User: The target is YukD, a protein of the WXG100 secretion system (Wss) from Clostridium, and the binder is an antibody Fv.

Target sequence: MNIRVTLDISTYKKGIIDIEVNVDQIIDECLRIVDENLNLNLKLKEINYCKSKRENRIISNYGSFKENNIYTGDILEFI

Starting design: VH: QITLKESGPTLVKPTQTLTLTCTFSGFSLSSSSDIVSWIRQPPGKALEWLASIRYSYYRYYNPSLKSRLTVTKDTSKNQVVLTMTNMDPVDTATYYCARGTPRYFDYWGQGTLVTVSS VL: DIQMTQSPSSLSTSVGDRVTITCRASQDIFNFLAWYQQKPGKAPKLLIYDASKLQSGVASRFSGSGSGTDFTFTISSLQPEDVATYFCQQGLVLPLTFGQGTKLEIK

Modelled complex:
């Protein structure tokens, strides 16, 4: 199942990016693909978690979108 | 019932490659949430996470050991295999496989002691 | 890497006593902390996850609290079968890391 989510990378001054992903995809892998495709030059080893703006809770980037109950329209703020 | 069991050699010589197999039941690594991990414990010392593999091909390795570790799976046999190259006496430990979520390990195998000596 | 430091390293106390063990993370791990029990010669057993949530089938005398960097594990009334090593584990950042353990004994 695919969902549409927003990756907020503005903490790292790299903007806000809307993506479509499969719910089984791992968040850190998704961030790596975005970084590579957009040449963002992120220090990925330093970005280990994000915050769900909808639920105001911390999410490990090690988990999948499904495991973290992320829905279409959700915003993930990388911090 | 979720169970995991480690199998493989109990004695390995320095420089040899260790291959351990985790055979599990009660869950399928082809299901979205399950992770199988390898964790070791040297006698009298802290546990050390080695590697994890998910239902897909996605794999994670401890950076300090990444060049020596390979983890693979055979979902038709409910097996995960750890390969660790260039074994050294300091690698003597009990090796566990475990199931978990990204945050914790809720089921563990009984462990297998691997001794590395001449 | 996140270091997990436990205190005390060992503890000897009496049946019925309240036991408190602490765990400190070298950086903020929010509530991504688990506690395990390991009896001699046995695999670890998960007791507490997400800092304070009791795993199914675990006795209610076990509890956990804390967030951020400082965490506490408590046995409300020590039982003879609780002789074990207890250790914490952070689940936020790779590599996943464990405390060195606290060996609990009965006087």
């Amino acid at each position: 199942m695919n969902i549409r989510v927003t990756l907020d990378i503005s903490t790292y001054k790299k903007g806000i990016i809307d993506i479509e992903v499969n719910v089984d995809q791992i968040i850190d892998e998704c961030l790596r693909i975005v970084d590579e495709n957009l040449n963002l030059n992120l220090k990925l080893k330093e970005i280990n978690y994000c915050k769900s703006k909808r639920e105001n809770r911390i999410i490990s980037n090690y988990g999948s979108f499904k495991e973290n109950n992320i829905y279409t329209g959700d915003i993930l703020e990388f911090i | 019932q979720i169970t995991l069991k480690e199998s493989g050699p109990t004695l390995v010589k320095p420089t040899q490659t260790l291959t351990l197999t985790c055979t599990f039941s009660g869950f399928s690594l082809s299901s979205s949430s399950d992770i199988v991990s390898w964790i070791r414990q040297p006698p009298g010392k802290a546990l050390e996470w080695l590697a994890s593999i998910r239902y897909s091909y996605y794999r994670y390795y401890n950076p300090s050991l990444k060049s020596r570790l390979t983890v693979t799976k055979d979902t038709s046999k409910n097996q995960v295999v750890l390969t660790m190259t260039n074994m050294d006496p300091v690698d003597t430990a009990t090796y566990y496989c475990a199931r978990g979520t990204p945050r914790y390990f809720d089921y563990w195998g009984q462990g297998t002691l691997v001794t590395v000596s001449s | 890497d996140i270091q997990m430091t436990q205190s005390p390293s060992s503890l000897s106390t009496s049946v019925g006593d309240r036991v408190t063990i602490t765990c400190r993370a070298s950086q903020d791990i929010f509530n991504f902390l688990a506690w395990y029990q390991q009896k001699p010669g046995k695999a670890p057993k998960l007791l507490i996850y997400d800092a304070s949530k009791l795993q199914s089938g675990v006795a209610s005398r076990f509890s956990g609290s804390g967030s951020g960097t400082d965490f506490t594990f408590t046995i409300s009334s020590l039982q003879p079968e609780d002789v074990a090593t207890y250790f914490c584990q952070q689940g936020l950042v790779l590599p996943l890391t464990f405390g060195q353990g606290t060996k609990l004994e009965i006087k």

Where does the antibody sit?

Model: It covers a patch of loops, strands and helices. Target Y62, in a loop, meets HC R54, HC Y60, HC P102 and LC L94. The light chain also covers target strand residues Y49, I58 and S60, while the heavy chain reaches target I26 and the acidic helix residues D28, E29 and E67.

HC and LC mark the binder's heavy and light chains, numbered sequentially rather than by an antibody scheme. However plausible, all structures and binding effects here are computed, not measured.

User: Assume the swap HC P102R is introduced in the first round. Is binding predicted to drop?

Model: Yes, it is predicted to drop sharply. This CDR-H3 proline rests against target Y62, and the arginine variant has no reliable placement. A long, charged side chain may not fit where the compact ring does.

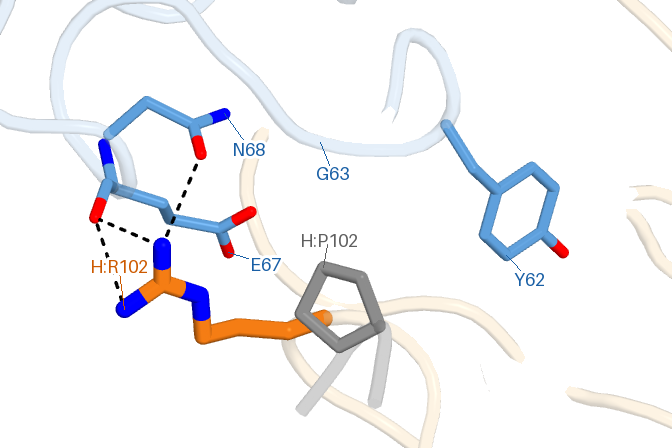
HC P102R near target Y62, G63, E67 and N68, with the old side chain gray, the new one orange and target residues blue. In every panel, a dashed line is a polar contact in that particular model; a bond that most other predictions lack is treated as absent in the text.

User: What is the net effect when the current lead, still the starting design, takes LC F30Y?

Model: A large predicted loss in binding. The CDR-L1 phenylalanine lies against target Y49 and I58. Tyrosine adds only a hydroxyl, which may be costly to bury there, but the variant's pose is too uncertain to tell.

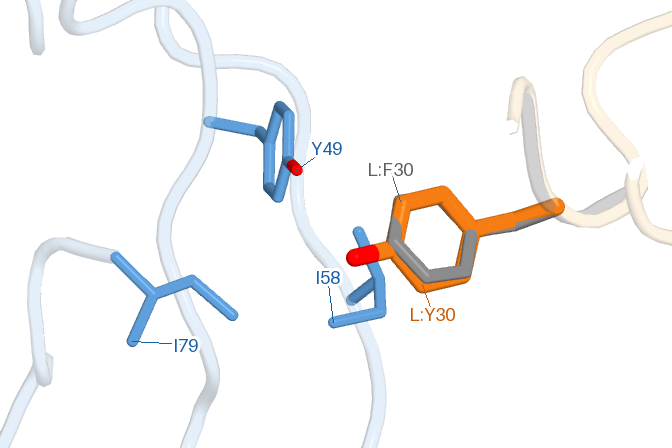
LC F30Y laid onto the earlier design's pose, with target Y49, I58 and I79.

User: Characterise the effect of LC L92F on binding.

Model: Unfavourable: predicted binding suffers badly. This CDR-L3 leucine contacts target Y49, and no dependable pose emerges with phenylalanine. The broader, rigid ring may crowd the spot.

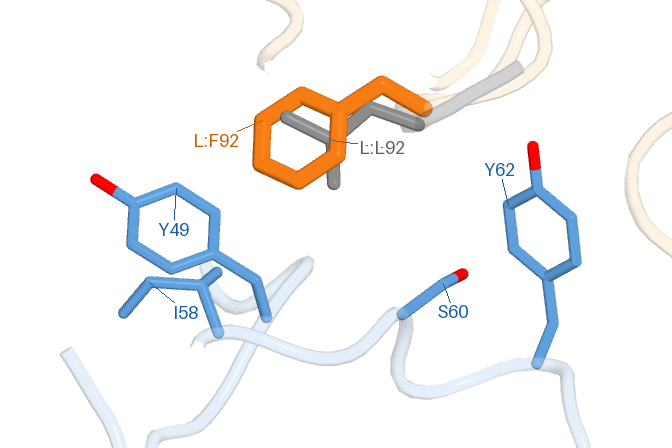
LC L92F with target Y49, I58, S60 and Y62.

User: Does HC D34V + HC P102A make this a better binder?

Model: No, it is predicted to be about the same, so the current lead stays. HC position 34, in CDR-H1, makes no lasting target contact with either residue. Alanine at HC 102 keeps the contact with target Y62, suggesting that another small side chain is tolerated, at least in this pairing.

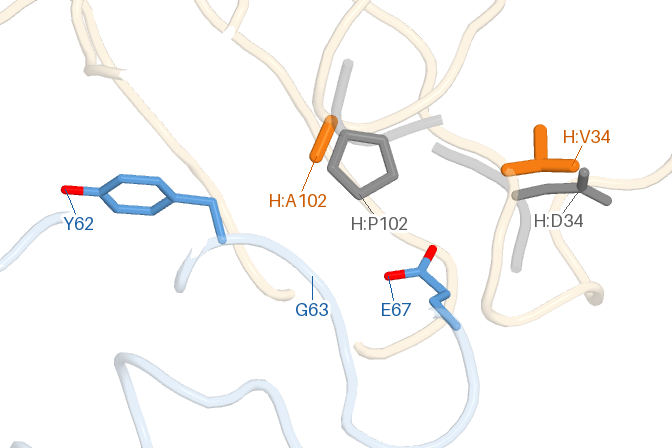
HC D34V + HC P102A with target Y62, G63 and E67.

User: How would binding shift if the binder took on LC F32N?

Model: It is expected to weaken greatly. The CDR-L1 ring covers target I58 and S60. The asparagine variant cannot be placed with confidence, but a smaller, polar side chain would plausibly give up hydrophobic contact with the isoleucine.

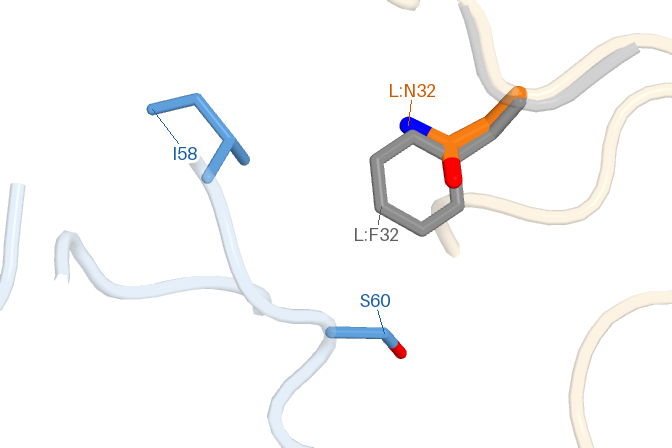
LC F32N laid onto the earlier design's pose, with target I58 and S60.

User: Assess whether LC V93I damages binding.

Model: It doesn't; predicted binding is roughly stable, and the swap is not kept. Both side chains touch target N48 from CDR-L3, so the extra carbon seems to add little.

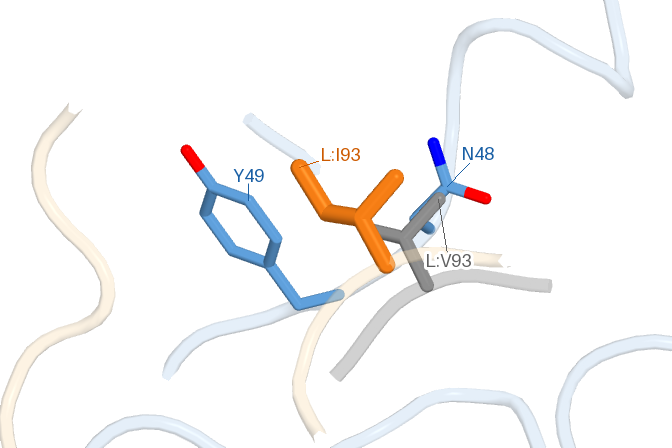
LC V93I with target N48 and Y49.

User: Assume HC S32G is introduced. Is binding predicted to drop?

Model: No, it is predicted to stay about level. The CDR-H1 serine only grazes target D24 and E67, and glycine makes no persistent contact, so there is apparently little to lose in this design. The current lead keeps serine.

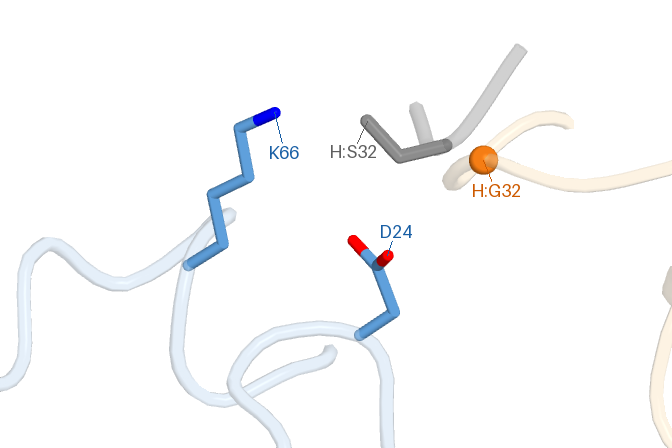
HC S32G with target D24 and K66.

User: What is the net effect of HC P102Q + LC L92M?

Model: A heavy loss in predicted binding. The proline and leucine sit against target Y62 and Y49 respectively, and the variant finds no convincing pose. Longer, more flexible side chains may fit poorly, but this round cannot separate the two swaps.

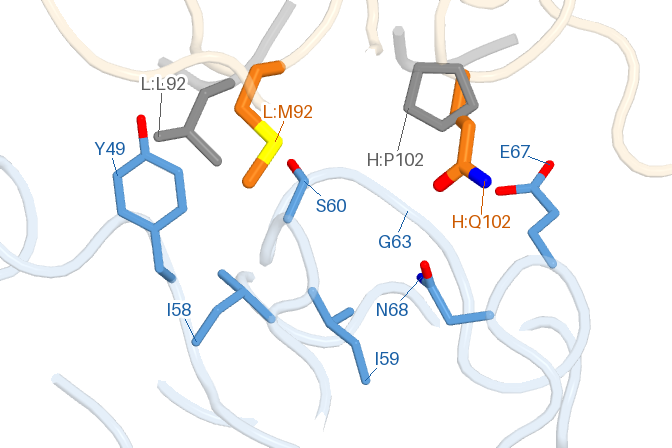
HC P102Q + LC L92M with target Y49, I58, S60, G63 and E67.

User: Characterise the effect of HC I35R.

Model: Favourable: predicted binding improves, and this becomes the current lead. The CDR-H1 isoleucine has no regular partner on the target, whereas arginine forms a salt bridge with target E67 and a hydrogen bond to the backbone of target Y62.

HC R54 gives up those same interactions and bonds to the backbone of target D24 instead. The gain may come from HC 35 being better placed to present a positive charge to the glutamate, freeing the other arginine for a new partner.

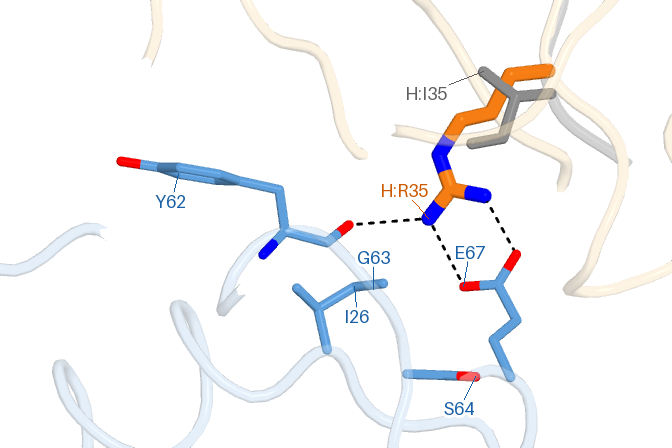
HC I35R with target I26, Y62, G63, S64 and E67.

User: Does HC Y60L make this a better binder?

Model: Yes, it is predicted to, and it joins HC I35R in the current lead. At this CDR-H2 position, tyrosine and leucine both lean on target Y62, so the contacts do not explain the gain. A smaller nonpolar side chain may simply settle more easily beside that ring.

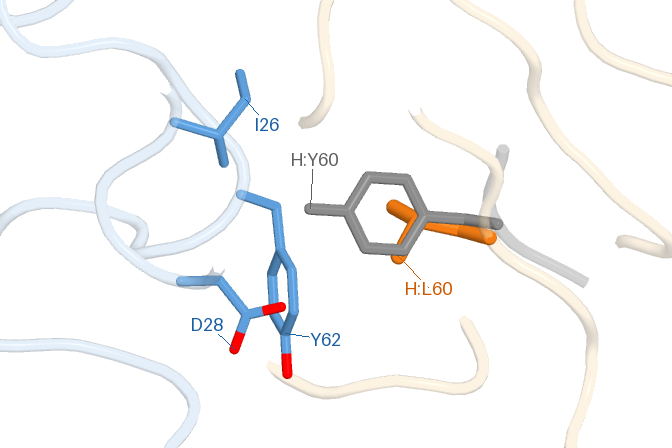
HC Y60L with target I26, D28 and Y62.

User: How would binding shift if this current lead took on HC P102R?

Model: It is predicted to weaken severely, as in the first round. Replacing the proline that meets target Y62 again leaves no trustworthy pose. The swaps kept since then apparently do nothing to accommodate arginine here.

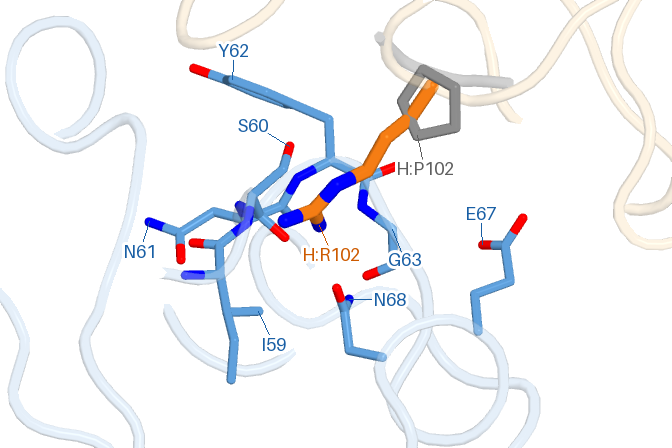
HC P102R laid onto the earlier design's pose, with target S60, N61, Y62, G63 and E67.

User: Assess whether HC P102M + LC L94E damages binding.

Model: It does; modelled binding suffers greatly. Methionine retains contact with target Y62 and reaches target G63. Glutamate in CDR-L3 also still touches target Y62, but the backbone hydrogen bond that LC L94 makes to target N48 disappears. Elsewhere, HC Y55 gains a hydrogen bond to target D24, while HC Y58 loses its bond to target D28 and HC L60 leaves target Y62.

Putting a negative charge into nonpolar packing on an already acidic site is a plausible cause, though the methionine may share the blame.

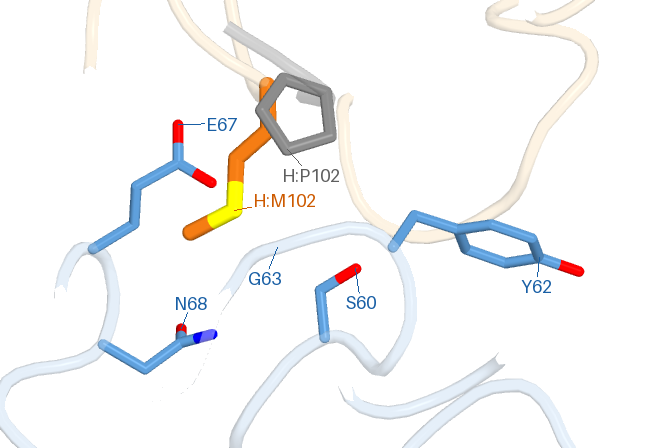
HC P102M with target S60, Y62, G63, E67 and N68.

User: Assume HC Y58F + HC P102L is introduced. Is binding predicted to drop?

Model: Yes, a steep drop is predicted. HC Y58, in CDR-H2, lies against target I26 and E29 and hydrogen-bonds to target D28. Phenylalanine lacks the hydroxyl for such a bond, and leucine adds bulk where proline meets target Y62. Either could matter, and the variant's placement is too doubtful to show new contacts.

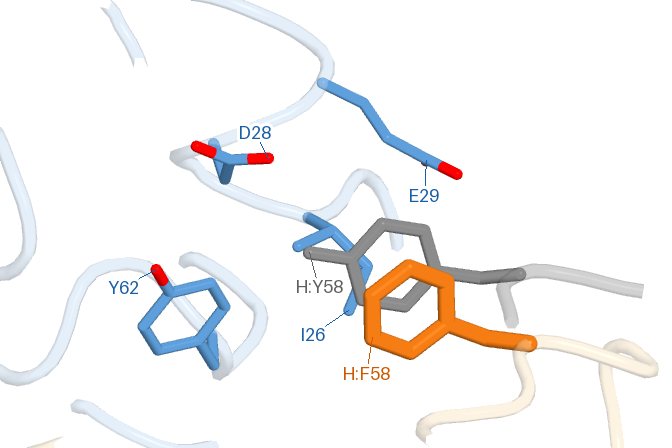
HC Y58F with target I26, D28, E29 and Y62.

User: What is the net effect of HC R54Y + HC R103A?

Model: A large predicted gain in binding, and both swaps enter the current lead. In CDR-H2, HC R54 touches target I26 and bonds to the backbone of target D24. Tyrosine keeps the I26 contact and bonds instead to the backbone of target Y62, which HC R35 releases. HC S32 now rests on target D24 and hydrogen-bonds to target S64, and HC Y58 adds packing against target D28.

HC position 103, in CDR-H3, has no sustained target contact before or after. An aromatic ring may suit target I26 better, and removing arginines may ease repulsion around HC R35, but neither swap can be credited alone.

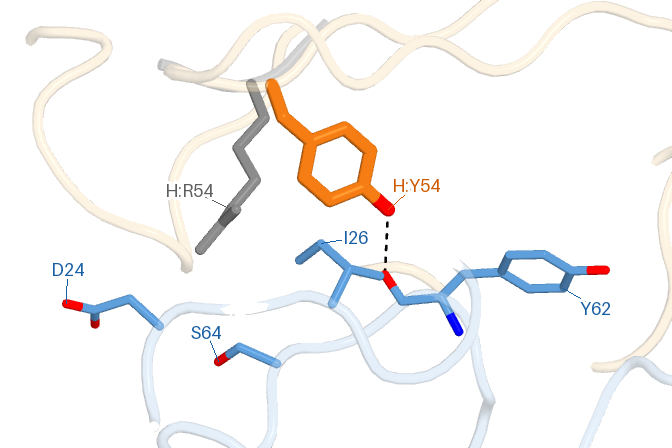
HC R54Y with target D24, I26, Y62 and S64.

User: Characterise the effect of HC L60F + LC L94Y.

Model: Unfavourable: computed binding is far worse, so the current lead stands. Both leucines contact target Y62. Phenylalanine moves to target I26, while tyrosine stays on target Y62 but loses the backbone hydrogen bond to target N48.

The pose shifts, and HC S32 loses its hold on target D24 and S64. New hydrogen bonds from HC R35 to the target Y62 backbone and from HC Y54 to target S64 apparently do not compensate. One or both rings may be too bulky for this space.

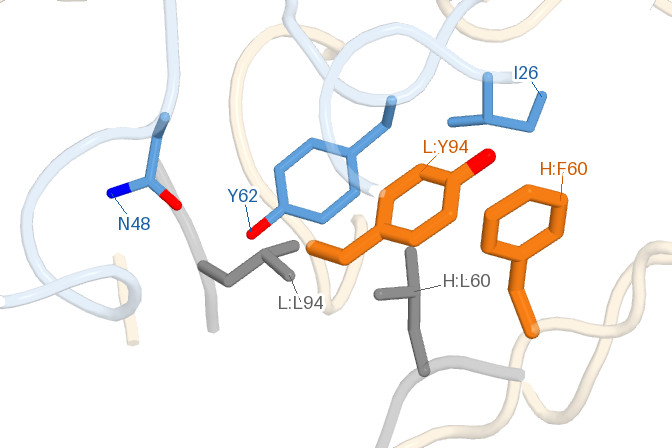
HC L60F + LC L94Y with target I26, N48 and Y62.

User: Which design comes out best overall?

Model: The one carrying HC I35R + HC R54Y + HC Y60L + HC R103A, with the light chain unchanged. It is predicted to bind far better than the start, and its interface is modelled with confidence.

Final design: VH: QITLKESGPTLVKPTQTLTLTCTFSGFSLSSSSDRVSWIRQPPGKALEWLASIYYSYYRLYNPSLKSRLTVTKDTSKNQVVLTMTNMDPVDTATYYCARGTPAYFDYWGQGTLVTVSS VL: DIQMTQSPSSLSTSVGDRVTITCRASQDIFNFLAWYQQKPGKAPKLLIYDASKLQSGVASRFSGSGSGTDFTFTISSLQPEDVATYFCQQGLVLPLTFGQGTKLEIK

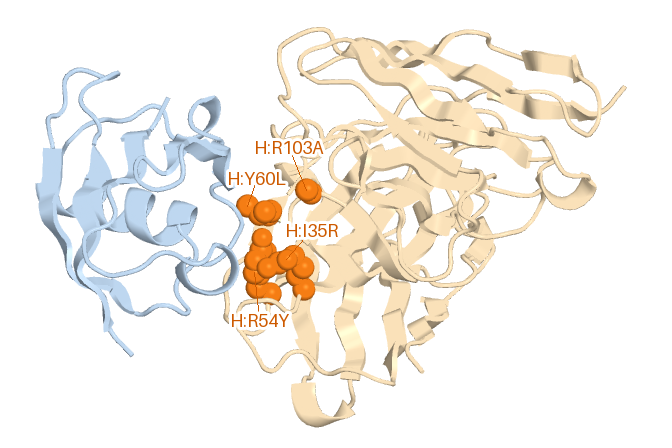
The whole final complex, with the target pale blue, the binder pale orange and side chains that differ from the start as orange spheres.

User: What does this target want from a binder?

Model: The predictions favour modestly sized nonpolar side chains around target Y62: leucine at HC 60 and LC 94, and proline at HC 102, where alanine also appears tolerated. Over target Y49 and I58, they favour keeping LC F30, LC F32 and LC L92.

On the acidic side, they favour arginine at HC 35 for target E67 and tyrosine at HC 58 for target D28. Tyrosine at HC 54, introduced together with alanine at HC 103, spans target I26 and the Y62 backbone, and in that setting HC S32 hydrogen-bonds to target D24 and S64. LC 93 accepts valine or isoleucine.

The predictions argue against arginine at HC 102, tyrosine at LC 30, asparagine at LC 32 and phenylalanine at LC 92. On the weaker evidence of paired swaps, they also discourage other long or bulky side chains at HC 102, a negative charge at LC 94, losing the HC Y58 hydroxyl, and aromatic rings at HC 60 and LC 94 together.